Mutating a helical minibinder against a YhbY family RNA-binding protein

A methionine near the start of a helix is the landmark of this site, its flexible, nonpolar side chain lying beside acidic residues and a leucine. The target is a YhbY family RNA-binding protein from Erysipelotrichia, possibly just one domain of it, and the binder has 90 residues. All structures and binding outcomes here are computed, not measured.

Target sequence: MLTPQQKKTLKSLASTSKLRYQIGKNDLTPSLILMLDKALVAHELIKIDVMKGCSLPIMEIALDIANDLNAELVHVIGRVIVLYRKNKNNPKIKI

Starting binder: SLEKLIKKADYYQRTVQQLIKEGLALPQLIELRDLLKRLENKLREVIRRRRRGEGNEEKLREEIRIYIRKLRNAIKYIIQEIEEIIAEQQ

Backbone model:
């Protein structure tokens, strides 16, 4: 769905964004997924920190949450996951 | 559920192929290789546990075999990328 230029733009926007969410040692709870879903509706582009207490591999978490949220996986740097999901009814980010 | 597993397999293999084109670090490639191998093994176990030829399971088994093949192809591409990175570091 995303073009290479669109991903480049999203990576740039994410690099300066202060929107951050956290995944702790309790892993991917249903309440966390619901919270991230609401965040994607509101902001379309979010950053998620995976705390060191979380034992799951980072790429597995990234793919699992992107799949569960029907979101695009924009980037993974270290323990930071960047997700994008267009809000077709109320677009926030023009890409 | 089995539908969720199939959706996961489809999403993983498509997303990994896109990520490889953008460039991934060696630790990330190793994680993805191992992750896809575990998912392939899970799909193979599902086929092994089910009886052949019962009801609508034949169509489902065919779909699972398609995703097993797609996962194997994605794993092959990951391994090739890993080998190229290692060769460049030499």
């Amino acid at each position: 769905m995303l073009t290479p230029q669109q991903k480049k733009t999203l990576k740039s926007l994410a690099s300066t964004s202060k929107l951050r969410y956290q995944i702790g040692k309790n892993d991917l709870t249903p309440s966390l997924i619901l919270m991230l879903d609401k965040a994607l509706v509101a902001h379309e582009l979010i950053k998620i920190d995976v705390m060191k207490g979380c034992s799951l591999p980072i790429m597995e978490i990234a793919l699992d949450i992107a799949n569960d949220l029907n979101a695009e996986l924009v980037h993974v740097i270290g323990r930071v996951i960047v997700l994008y999901r267009k809000n077709k009814n109320n677009p926030k980010i023009k890409i | 559920s089995l539908e969720k597993l199939i959706k996961k397999a489809d999403y993983y293999q498509r997303t990994v192929q896109q990520l490889i084109k953008e460039g991934l670090a060696l630790p990330q490639l190793i994680e993805l290789r191992d992750l896809l191998k575990r998912l392939e093994n899970k799909l193979r176990e599902v086929i092994r546990r089910r009886r052949r030829g019962e009801g609508n399971e034949e169509k489902l088994r065919e779909e699972i075999r398609i995703y097993i093949r797609k996962l194997r192809n994605a794993i092959k591409y990951i391994i090739q990328e890993i080998e190229e990175i290692i060769a460049e570091q030499q």

Binder helix 1 runs past the target's Leu63, Asp64 and Asn67 and reaches its Lys7, while helix 2 covers target Pro57, Met59 and Glu60. Each variant is built on and compared with the template, meaning the best design so far. Mutations always refer to the binder.

1. p.Lys8Gly/p.Leu19Phe is predicted to bind far worse. In helix 1, Lys8 forms a salt bridge with target Asp64, and Leu19 grazes target Met59 and Leu73. The variant cannot be placed reliably, so its contacts are unknown. Glycine removes the charge and tends to destabilize helices, while phenylalanine adds bulk, and either could be responsible.

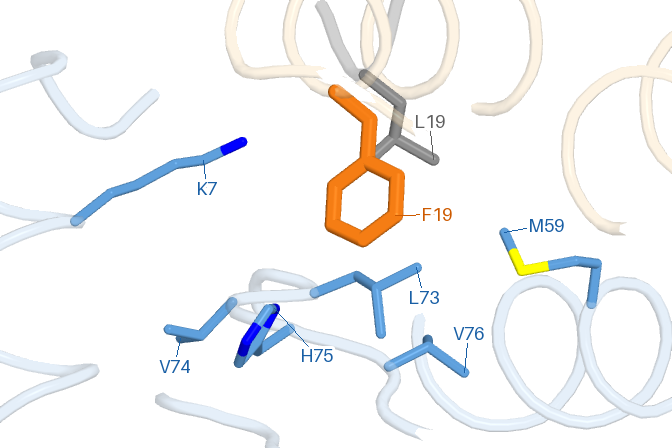
The p.Leu19Phe site with target Met59, Leu73 and their neighbours, showing the old side chain in gray, the new one in orange and target residues in blue. Dashes in these pictures mark polar contacts in a single prediction; the text follows the consensus of the predictions, so the two can differ.

2. p.Leu35Trp/p.Arg38Lys is expected to hurt badly. In the template's helix 2, Leu35 rests against target Glu60 and Arg38 pairs with its charge. Again, no trustworthy complex emerges. Tryptophan may be too large, or lysine may reach the carboxylate less well than arginine.

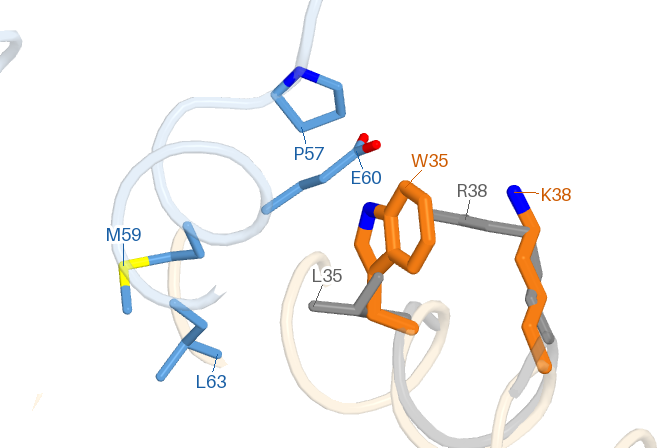
p.Leu35Trp/p.Arg38Lys with target Pro57, Met59, Glu60 and Leu63.

3. p.Val16Leu is expected to be a much weaker binder. Val16 in helix 1 only brushes target Leu63, whereas leucine makes full contact. Binder Tyr11 also gains contact with Leu63, but binder Lys7 loses its hydrogen bond to the target's Asn67 backbone. The longer side chain may nudge helix 1 out of position.

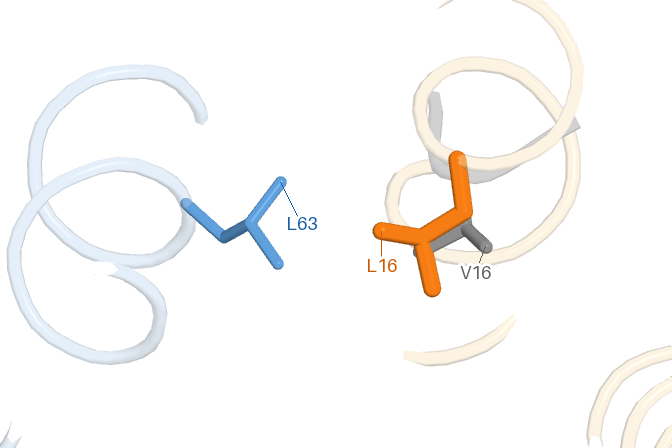
p.Val16Leu beside target Leu63.

4. With p.Arg38Phe, predicted binding is worse. The salt bridge from helix 2 to target Glu60 disappears, and the ring finds no lasting partner. Binder Tyr11, Leu19 and Leu35 gain nonpolar contacts, but binder Lys7 and Tyr11 lose their hydrogen bonds to target Asn67, Asn70 and Ala71. The extra packing apparently cannot replace these polar links.

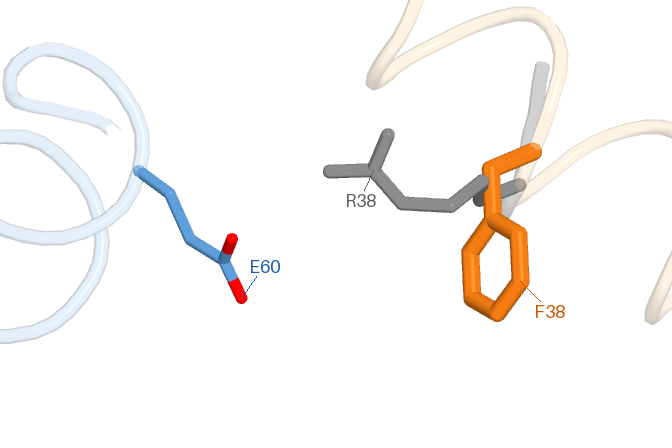
p.Arg38Phe beside target Glu60.

5. p.Glu22His/p.Gln28Glu is predicted to bind much worse. Glu22 in helix 1 forms a salt bridge with target Lys7, while Gln28 in helix 2 lies against target Met59 and hydrogen bonds to the Val76 backbone. The variant's position is too uncertain to read. Histidine gives up the negative charge, and glutamate cannot donate a hydrogen bond as glutamine can, so both are suspects.

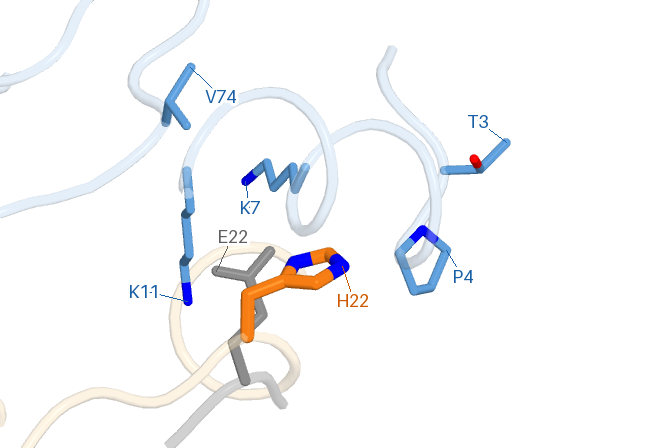
p.Glu22His with target Lys7, Lys11 and nearby residues.

6. p.Gln18Asn/p.Glu22Asn is expected to hurt. Position 18 in helix 1 trades a glancing contact with target Lys7 for a fuller one with target Met1. Asn22 still touches target Lys7 but, being neutral, forms no salt bridge. Binder Tyr11 and Leu19 gain packing, while binder Lys7 loses its bonds to target Asn67 and Asn70. The lost charge is a plausible cause, though it is not tested alone.

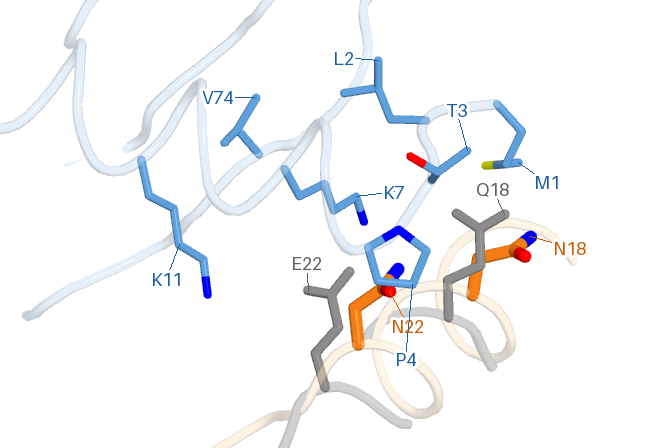
p.Gln18Asn/p.Glu22Asn with target Met1, Lys7, Lys11 and their neighbours.

7. p.Glu31Gln is expected to help, and it becomes the template. Like glutamate, glutamine at this helix 2 position lies against target Pro57 and Met59 and hydrogen bonds to the Met59 backbone, although the bond to the Ile58 backbone is gone. The contacts alone do not explain the gain. A neutral amide may be easier to bury and may avoid repulsion from nearby target Glu60.

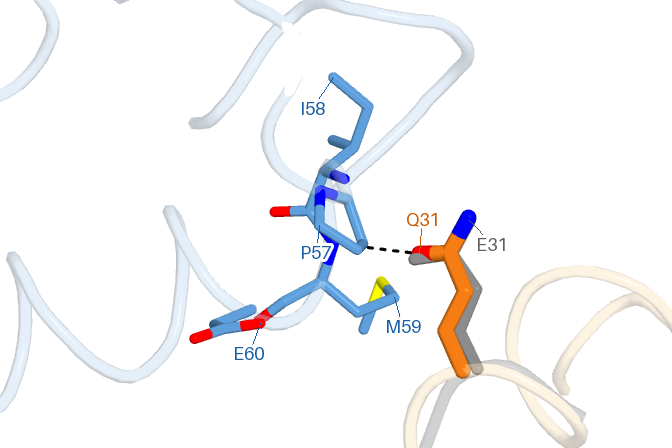
p.Glu31Gln with target Pro57, Ile58, Met59 and Glu60.

8. p.Lys8Arg is predicted to bind worse. The salt bridge from helix 1 to target Asp64 survives, while binder Tyr11 gains contact with target Leu63 and loses its bond to the Ala71 backbone. These shifts offer no clear explanation, but a positive charge alone does not seem sufficient here.

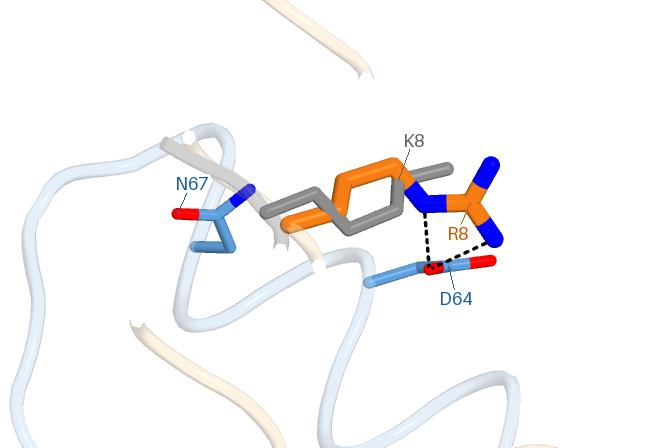
p.Lys8Arg with target Asp64 and Asn67.

9. p.Leu19Glu is expected to be a far weaker binder. This helix 1 position swaps light contact with target Met59 and Leu73 for a salt bridge to target Lys7. However, binder Glu22 loses its own bridge to that lysine, and binder Lys7 loses its bond to the target's Asn67 backbone. The new glutamate seems merely to take over an existing partner while putting charge beside a nonpolar patch.

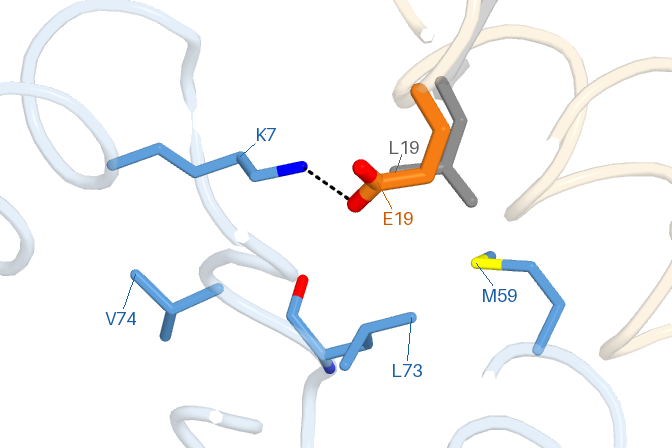
p.Leu19Glu with target Lys7, Met59, Leu73 and Val74.

10. p.Tyr11Phe/p.Ile20Val is predicted to bind better, and both helix 1 mutations join Gln31 in the template. Without the hydroxyl, the ring at 11 gives up its hydrogen bond to the target's Ala71 backbone, but it stays against Ala66 and Asn67 and adds Leu63. Neither residue at 20 makes lasting target contact. A fully nonpolar ring may suit this patch, though Val20 could contribute through the binder's own packing.

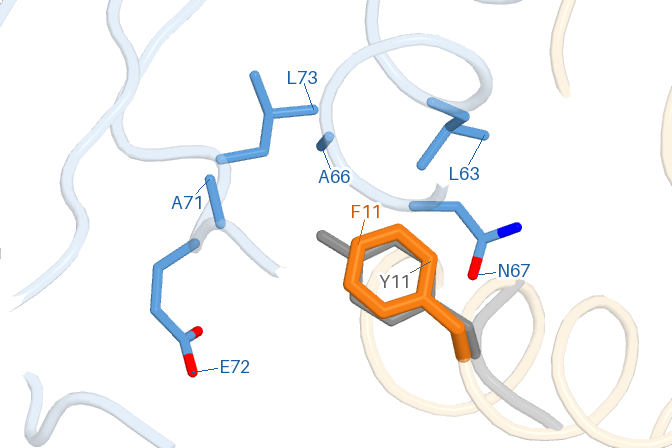
p.Tyr11Phe with target Leu63, Ala66, Asn67, Ala71 and nearby residues.

11. p.Gln31His is expected to be a weaker binder. Histidine keeps contact with target Pro57 but loses both the packing and the backbone bond at Met59. Elsewhere in helix 2, Gln28 lets go of target Met59 and Val76, and Leu35 leaves target Leu63. The rigid ring probably cannot follow glutamine's path to the backbone.

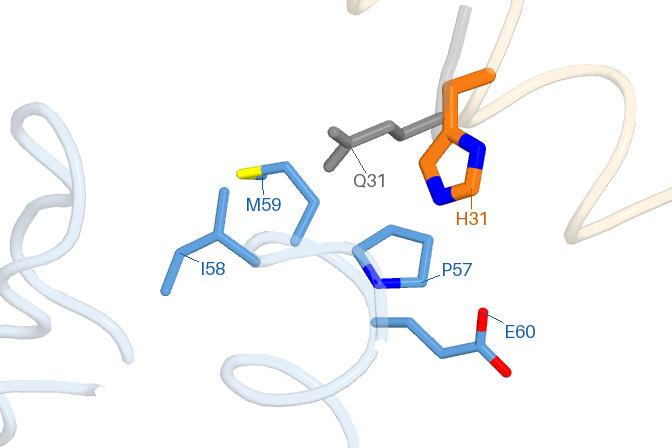
p.Gln31His with target Pro57, Ile58, Met59 and Glu60.

12. For p.Tyr12Leu, the prediction is much worse binding. Leucine at this helix 1 position still meets target Leu63 but cannot hydrogen bond to Asp64 as tyrosine does. Binder Thr15 also loses target Leu63 and Leu73, and binder Leu32 loses target Met59. The tyrosine appears to help seat both helices.

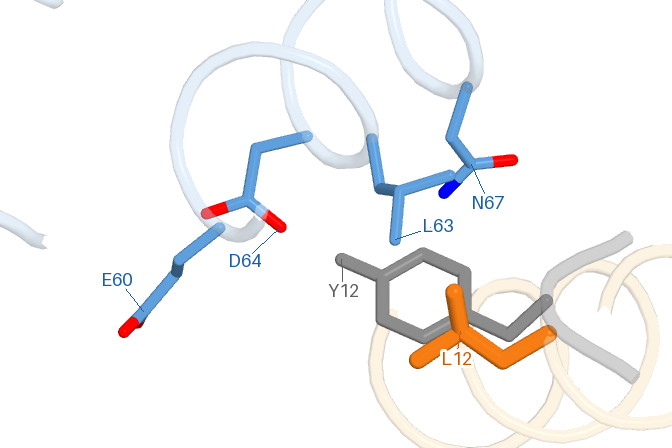
p.Tyr12Leu with target Glu60, Leu63, Asp64 and Asn67.

13. p.Lys59Glu is predicted to bind about the same, so the template stays. Neither side chain at this helix 3 position engages the target, which probably explains why reversing the charge is tolerated.

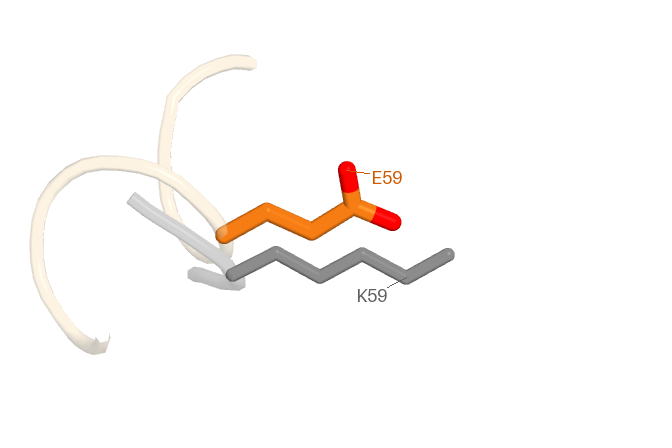
p.Lys59Glu, with no target residue close enough to draw.

14. p.Leu32Phe is expected to hurt greatly. Leu32 in helix 2 sits against target Met59. Phenylalanine keeps that contact and extends to target Leu63, but binder Leu35 loses its own hold there. The ring likely crowds a space that is already well filled.

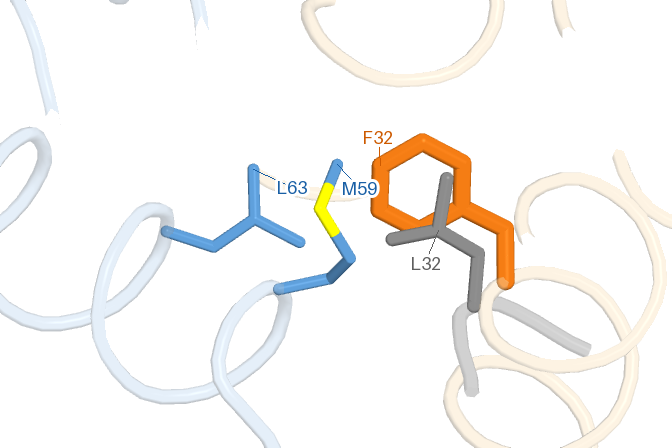
p.Leu32Phe with target Met59 and Leu63.

15. p.Gln13Asp/p.Asn73Arg is predicted to bind worse. Neither position, in helices 1 and 3 respectively, has a persistent target contact before or after, so contacts do not explain the result. Aspartate's poor fit in the middle of a helix is one possibility.

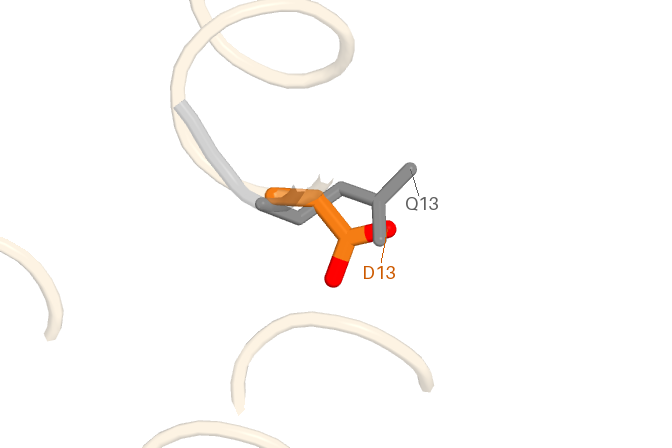
p.Gln13Asp, with no target residue close enough to draw.

16. p.Lys4Glu is expected to make little difference and is not carried forward. The position lies near the start of helix 1, where neither lysine nor glutamate holds on to the target.

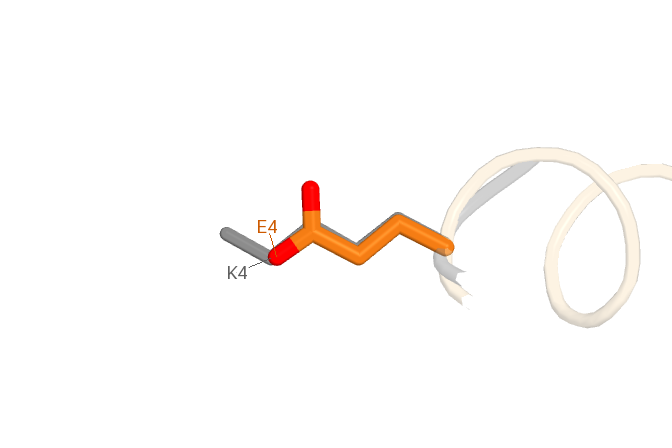
p.Lys4Glu, with no target residue close enough to draw.

17. p.Gln31Tyr/p.Leu35Asp is expected to be a far weaker binder. The modelled binder sits differently on the target. Position 31 leaves target Pro57 and Met59 for the Val76 backbone, Ile77 and Gly78. Position 35 leaves target Glu60 and Leu63 for Pro57, Ile58 and Met59, bonding to the Ile58 backbone. A bulky ring, or an acid near Glu60, could each dislodge helix 2.

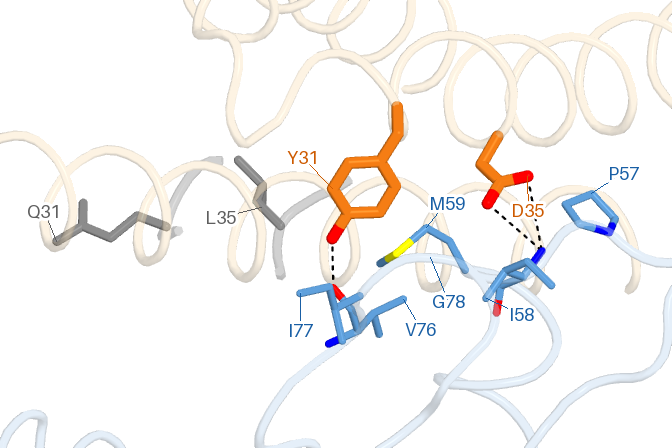
p.Gln31Tyr/p.Leu35Asp with target Pro57 to Met59 and Val76 to Gly78, the old binder overlaid on the new pose.

The best design overall is variant 10, carrying p.Tyr11Phe/p.Ile20Val/p.Glu31Gln. It is predicted to bind far better than the starting binder, and its interface is modelled with confidence.

Final binder: SLEKLIKKADFYQRTVQQLVKEGLALPQLIQLRDLLKRLENKLREVIRRRRRGEGNEEKLREEIRIYIRKLRNAIKYIIQEIEEIIAEQQ

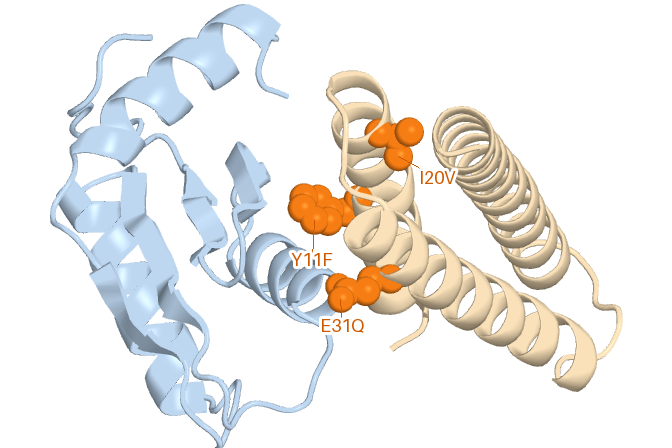
The final complex, with the target in pale blue, the binder in pale orange and the side chains that differ from the start as orange spheres.

The predictions favor a closely fitted nonpolar centre over target Met59, Leu63 and Leu73, supplied by binder Phe11, Tyr12, Thr15, Leu32 and Leu35. Position 12 does best with a ring that also hydrogen bonds to target Asp64, while the preference for phenylalanine at 11 is seen only together with Val20. Neutral, flexible glutamines at binder positions 28 and 31 reach the target backbone at Val76 and Met59.

Around that centre, the predictions favor keeping binder Lys8 with target Asp64, binder Arg38 with target Glu60, binder Glu22 with target Lys7 and Lys11, and binder Lys7 with target Asn67 and Asn70. They disfavor extra bulk at binder positions 16 and 32, an acid at 19, rings at 31 and 38, and even arginine at 8. On this surface, a new contact that displaces an existing one is usually predicted to be a poor trade.